The target is a minor capsid protein.

Target sequence: MSVKVTIKLDKTKISNLEKASQKAFEMTVEAVLSDIKTSAVVPKDTGELERSGFVDTSQIKNMIASIVFDTPYARRLYWHPEFNFRTDKNINAQGKWMQMYLDGDKQKFIKETYMNFLKMLSKGLIK

Starting binder: DDLKRLVAIFAQIILIDVIINPRLRRRARRVARRAERGEISVEEALRALKEILKEEPDDDDDDDVDDIRNALVSLLAKILEQLQ

This is the structural model for those sequences.
Amino acid sequence: MSVKVTIKLDKTKISNLEKASQKAFEMTVEAVLSDIKTSAVVPKDTGELERSGFVDTSQIKNMIASIVFDTPYARRLYWHPEFNFRTDKNINAQGKWMQMYLDGDKQKFIKETYMNFLKMLSKGLIK
Amino acid sequence: DDLKRLVAIFAQIILIDVIINPRLRRRARRVARRAERGEISVEEALRALKEILKEEPDDDDDDDVDDIRNALVSLLAKILEQLQ
């Protein structure tokens, strides 16, 4: 009798928190993709590389999401930041155009964006 | 079970909150892994995660994020109280 703990949070509230955390993460990765594009950092000639960017959510239940730029030349441009990229279309065109989100100034953008989405989606559990 | 899922959920949230702190990220991953393996209790895991969340330095980034972090600490404290 006395060894069982009754938990105030029911299954519905736990499931809602889980869904909120996953959805907040998914929305954050979409916001990162949008921020990449609006930051004018993607090498741009016809715009094909920039338009190819999408979020792959096939592993979202494991809290894994990928931003993919899917053209035949994406890998070459990404890994060669020493190339001279035209800047007349995207002023900040560069290689490694996602690196600032991995270990640079844009990590704070990720944290802020996620925490705000999490609060919004938590249905009052996080005030 | 549901309690282990709750540990995993909080660990995931905390991993993003401490994105710029590799030491705190490693600690949070370890806590989640040990709880999943049954090496520590759910109560011990949630208490450890609360301490990690409290150790994130007060930086001047965003008062709204600081408020959300404090709300998460309060939520963890309430859950731990119910587990007593």

Every structure and every change in binding described here is computed, not measured.

## Variant 1: I16L

Grafting I16L onto the starting binder is predicted to loosen its grip sharply. Ile16, in the binder's first helix, packs against the target's Phe25 and Tyr114, whereas with leucine the complex cannot be modelled reliably. The two side chains are isomers, so this aromatic patch seems to care about shape as well as hydrophobicity.

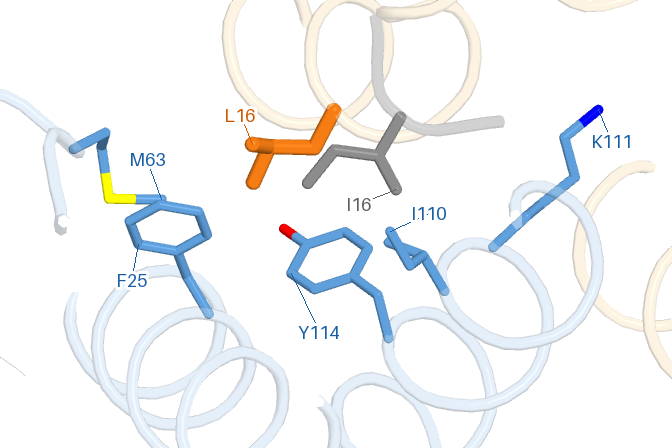
I16L beside Phe25 and Tyr114, with the old side chain gray, the new one orange and target residues blue. In every panel, a dashed line is a polar contact in that particular model; a bond that most other predictions lack is treated as absent in the text.

## Variant 2: L6A, I13L, K78L

Adding L6A, I13L and K78L should make binding much weaker. In the incumbent, Leu6 grazes the target's Leu9 and Leu17, Ile13 rests on its Ser21 and Leu118, and Lys78 makes no lasting contact. The variant finds no convincing pose, and we cannot apportion the loss among three swaps.

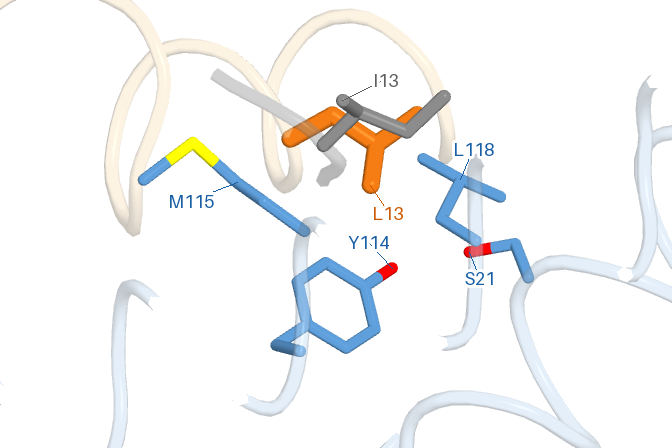
I13L among the target's Ser21, Tyr114, Met115 and Leu118.

## Variant 3: I9W

The I9W variant performs far worse than the incumbent in the prediction. Ile9, also in the first helix, lies against the target's Leu17 and Glu18. Tryptophan leaves the docking uncertain, probably because an indole is too bulky to fit between the helices.

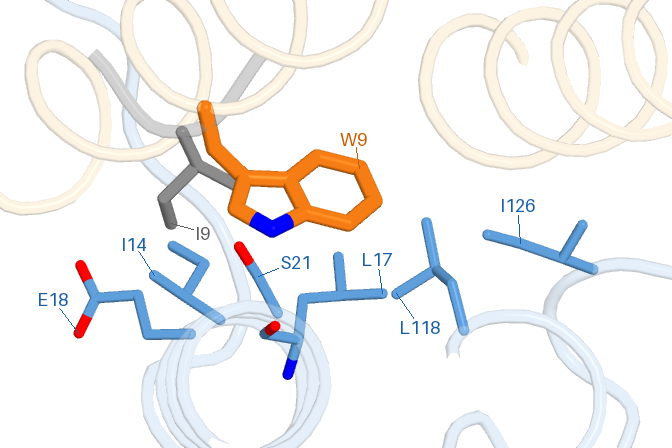
I9W near the target's Leu17, Glu18 and Ser21.

## Variant 4: D61W

Introducing D61W greatly loosens the modelled grip. Asp61, in an acidic binder loop, packs on the target's Lys108 and forms a salt bridge with it. Tryptophan cannot pair with that charge and puts a large ring in a polar setting, either of which might explain why no dependable pose emerges.

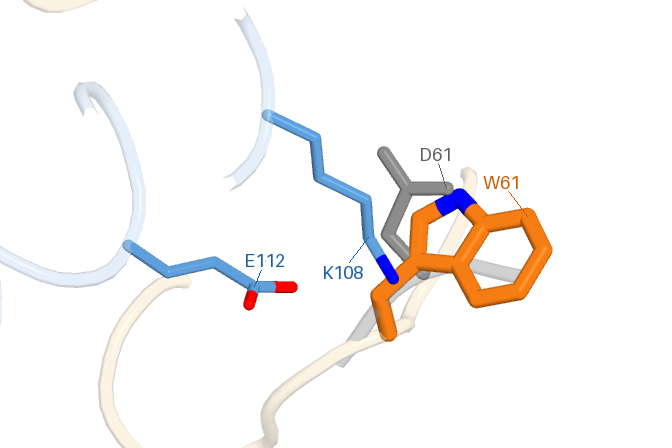
D61W beside the target's Lys108 and Glu112.

## Variant 5: D2N, E56Q, D64W

With D2N, E56Q and D64W, binding should be weaker. Binder position 2 shifts from the target's Lys11 to Ile14, and neutralizing Glu56 reduces a salt bridge with target Lys111 to a glancing contact. Where Asp64 only brushed the target's Asn116, Trp64 covers Glu112, Met115 and Asn116, but the binder's Asp62 loses Glu112 and its Val65 loses both Glu112 and Met115. The ring appears to take over its neighbours' surface, though no single swap is isolated.

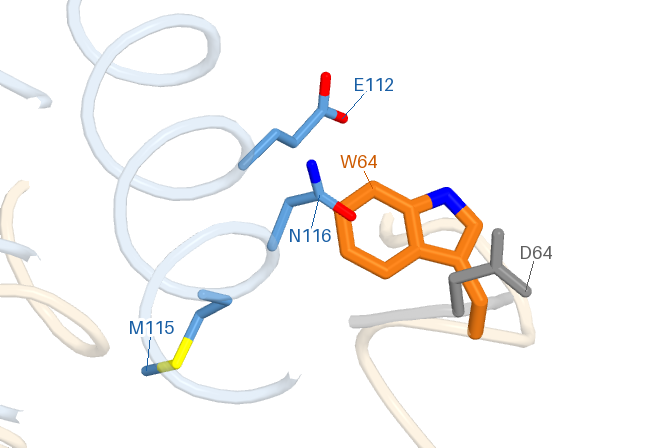
D64W against the target's Glu112, Met115 and Asn116.

## Variant 6: L6R

Against the target, L6R is computed to fare far worse than the incumbent. Leu6 only skims the target's Leu9 and Leu17, yet arginine leaves no trustworthy pose. Such light contacts hardly explain the loss, although a charge may be unwelcome beside two leucines.

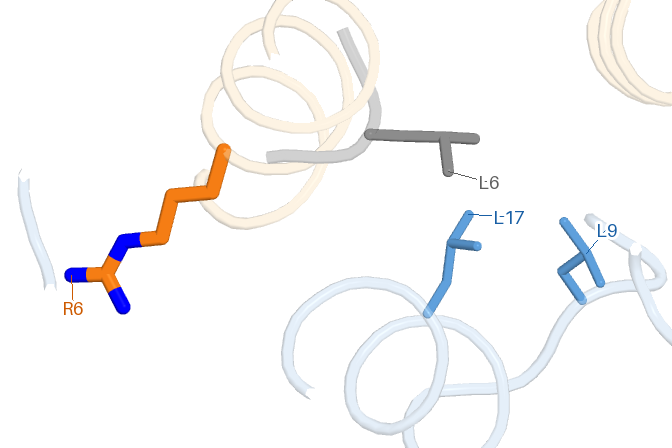
L6R laid onto the earlier pose, near the target's Leu9 and Leu17.

## Variant 7: I9V

Grafting I9V onto the incumbent improves its predicted grip. Valine keeps isoleucine's contacts with the target's Leu17 and Glu18, while the binder's Leu72 gains one with target Met115. Taken with the tryptophan result, this suggests a tight site where shedding a carbon lets the helices settle. Val9 is carried forward.

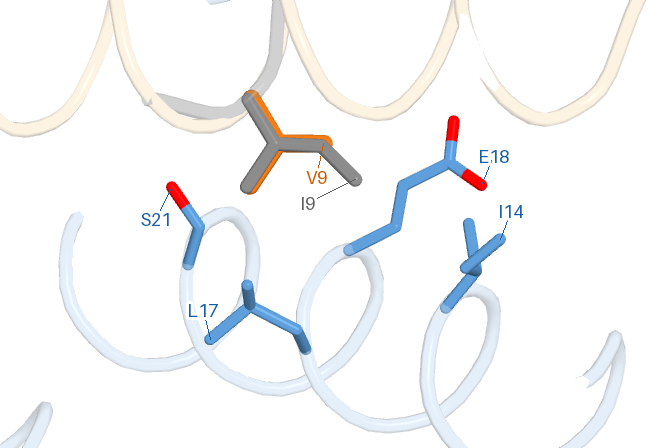
I9V beside the target's Ile14, Leu17, Glu18 and Ser21.

## Variant 8: I13L

Adding I13L alone should weaken binding severely. In the incumbent, Ile13 nestles among the target's Tyr114, Met115 and Leu118, but with leucine the binder has no assured placement. As at position 16, moving the branch point probably spoils a close fit. This swap could therefore have been enough to account for variant 2.

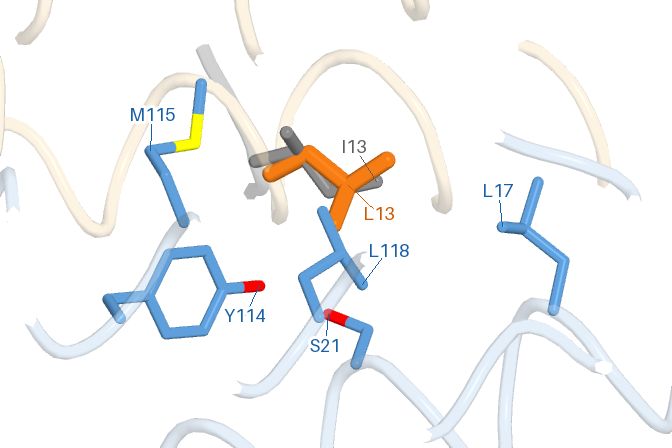
I13L overlaid on the earlier pose, among the target's Tyr114, Met115 and Leu118.

## Variant 9: I20D

The I20D variant is predicted to outperform the incumbent. Ile20, in the loop after the binder's first helix, packs on the target's Gln107. Aspartate keeps that contact and adds a salt bridge to Lys111, so this polar edge seems better served by an acid.

Elsewhere, the binder's Asp64 and Asp67 pair with target Lys119, and Ile13 regains target Ser21. In exchange, binder Ile68 leaves Asn116, Leu72 leaves Met115, and Gln82 loses a hydrogen bond to the backbone of target Leu9. Asp20 joins Val9 in the incumbent.

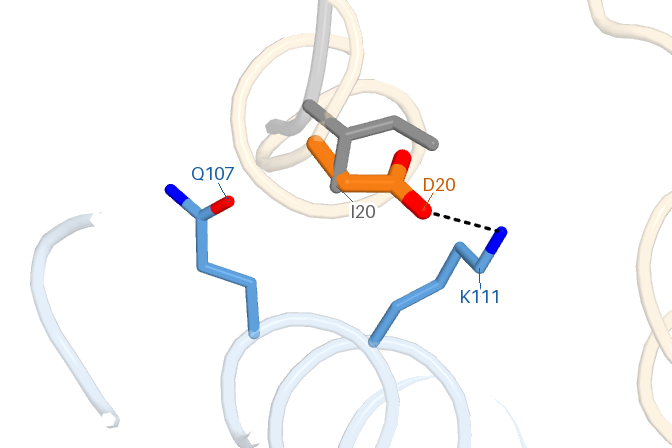
I20D beside the target's Gln107 and Lys111.

## Variant 10: R69L

Putting R69L into the incumbent is expected to loosen its grip drastically. Arg69, in the binder's fourth helix, sits close to the like-charged Lys111 of the target, yet leucine gives no credible pose. The interface contacts do not explain this; perhaps the arginine stabilizes the binder's own acidic surroundings.

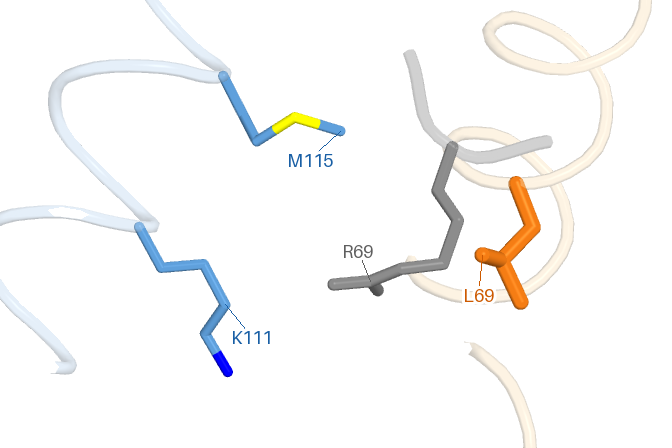
R69L laid onto the earlier pose, near the target's Lys111 and Met115.

## Variant 11: F10M, I16W, D64Y

Together, F10M, I16W and D64Y should make binding far weaker. Phe10 lightly touches the target's Leu17, Ile16 packs on its Phe25 and Tyr114, and Asp64 pairs with its Lys119. The variant cannot be placed with confidence. Crowding at position 16 and the lost acid are both plausible causes.

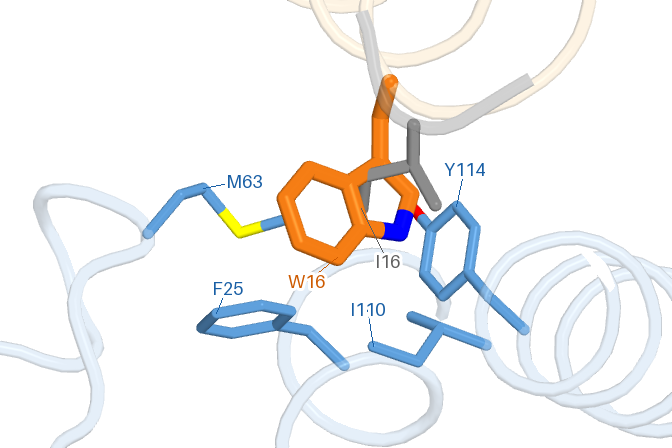
I16W near the target's Phe25, Met63, Ile110 and Tyr114.

## Variant 12: D20E, A71L, Q82L

The variant with D20E, A71L and Q82L falls far behind the incumbent in the calculation. Asp20 engages the target's Gln107 and Lys111, Ala71 grazes its Ile126 and Lys127, and Gln82 rests on its Ile7. No reliable pose remains. Glutamate preserves the charge, so extra length there, or either new leucine, may be responsible.

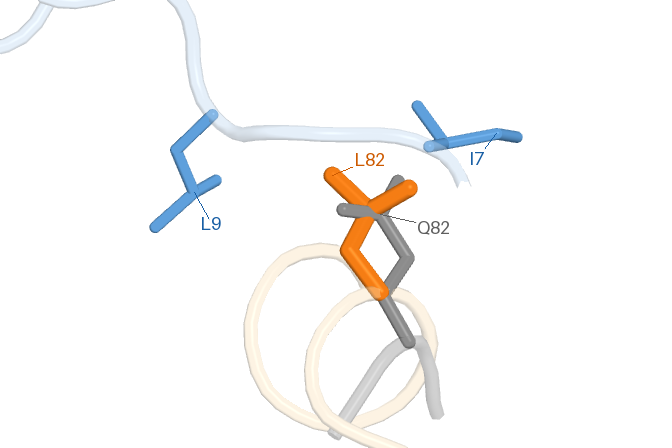
Q82L overlaid on the earlier pose, beside the target's Ile7 and Leu9.

## Variant 13: V9F, V65T, I79M

Grafting on V9F, V65T and I79M greatly loosens the predicted grip. Val9 meets the target's Leu17 and Glu18, Val65 its Glu112 and Met115, and Ile79 its Leu9; afterwards the docking is unresolved. A ring at position 9 recalls the tryptophan result, but the other swaps could contribute.

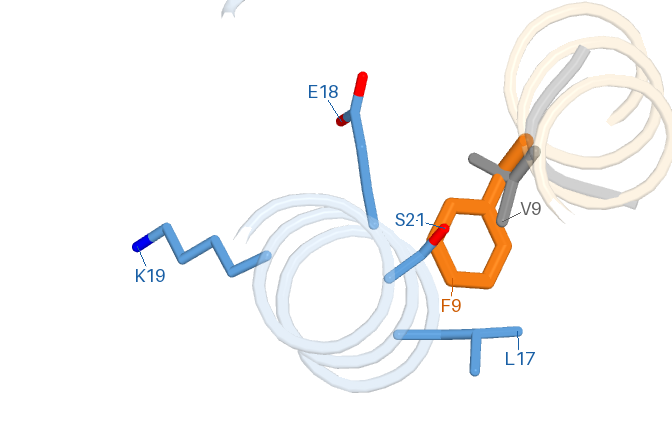
V9F laid onto the earlier pose, near the target's Leu17, Glu18 and Ser21.

## Variant 14: I16L

Adding I16L, now alongside Val9 and Asp20, should make binding much weaker. The binder shifts its pose, and where Ile16 packed on the target's Phe25 and Tyr114, Leu16 has no steady partner. Seeing this in two backgrounds strengthens the inference that isoleucine's shape anchors the first helix.

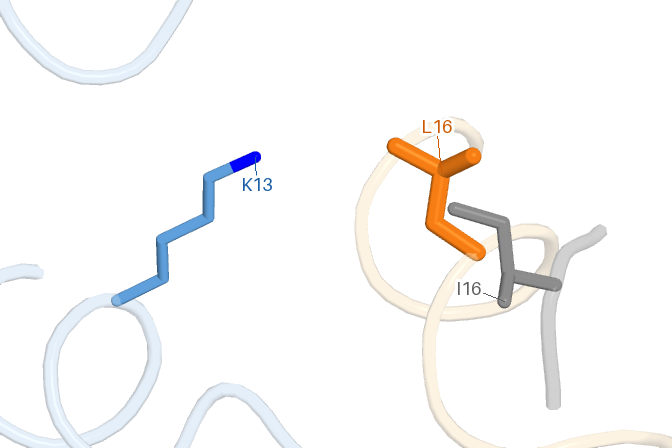
I16L near the target's Lys13, with the old binder laid onto the new pose.

## Variant 15: L6F, D17E, D20A

Against the target, the L6F, D17E and D20A variant is predicted to do far worse than the incumbent. Leu6 now packs on the target's Ile14, Asp17 on its Met115, and Asp20 bridges to its Lys111. The variant has no well-defined pose. Alanine cannot make that salt bridge, although the two enlarged side chains may also matter.

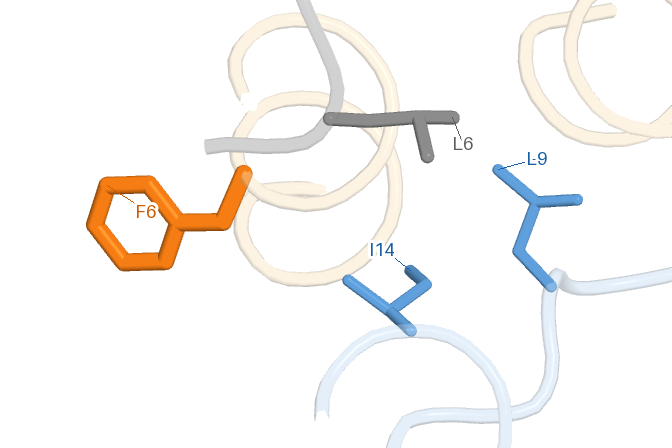
L6F overlaid on the earlier pose, beside the target's Leu9 and Ile14.

## Variant 16: D1S, N70R, L75Y

Bringing D1S, N70R and L75Y into the incumbent improves its modelled grip. Binder positions 1 and 70 have no steady target contact before or after. Leu75, in the fourth helix, only brushes the target's Leu17 and Ile126, whereas Tyr75 packs properly on Ile126. The broader ring is a tempting explanation, but the other two swaps could act through charge or folding. All three are kept.

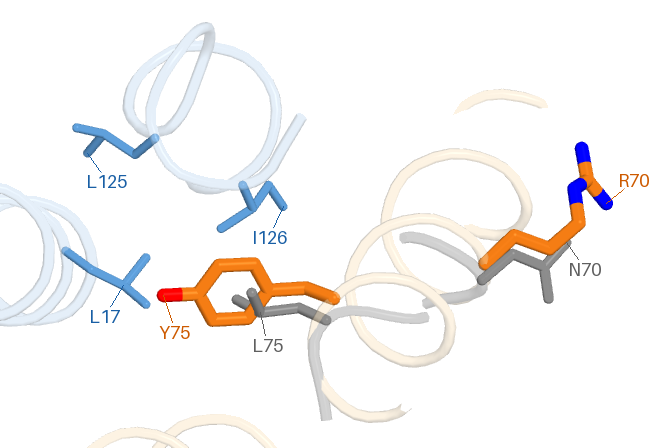
L75Y and N70R, shown with the target's Leu17, Leu125 and Ile126.

## Variant 17: F10L

Adding F10L should leave binding about the same. Phe10 packs on the target's Leu17, which leucine only just reaches, so that contact apparently contributes little. The incumbent stays, keeping Phe10.

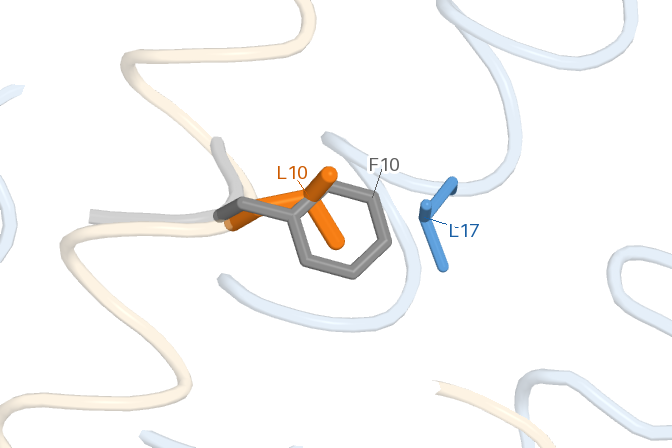
F10L beside the target's Leu17.

## What this target wants

The best design is variant 16, carrying D1S, I9V, I20D, N70R and L75Y. Its interface is confidently modelled, and it is predicted to bind far better than the starting binder.

Final sequence: SDLKRLVAVFAQIILIDVIDNPRLRRRARRVARRAERGEISVEEALRALKEILKEEPDDDDDDDVDDIRRALVSYLAKILEQLQ

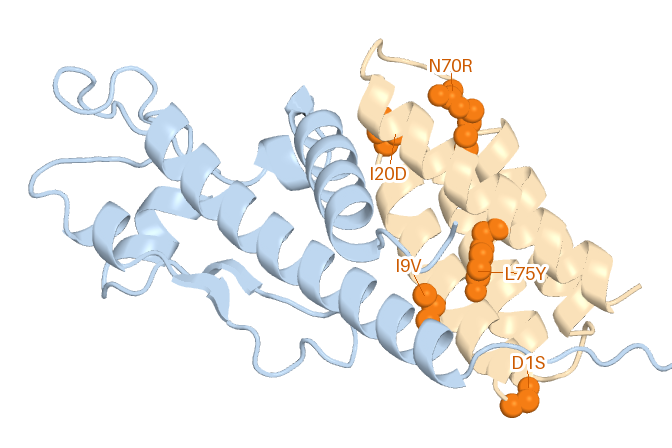
The final complex, with the target pale blue, the binder pale orange and side chains that differ from the start as orange spheres.

The predictions favor closely fitted, beta-branched side chains along the binder's first helix: Val9 against the target's Leu17 and Glu18, Ile13 against Ser21, Tyr114 and Leu118, and Ile16 against Phe25 and Tyr114. Binder position 10 accepts phenylalanine or leucine. The fourth helix supplies more hydrophobic surface, with Val65 and Ile68 on the target's Met115, and Ala71, Leu72 and Tyr75 on its Ile126, though none of these is tested alone.

Around this core, the predictions favor acids facing the target's lysines. The clearest case is the binder's Asp20, which shares Lys111 with Glu56, while its Asp64 and Asp67 meet Lys119.

They argue against large rings at binder position 9, leucine at 13 or 16, arginine at 6 and tryptophan at 61. They also favor keeping Arg69, despite its apparent charge mismatch with the target.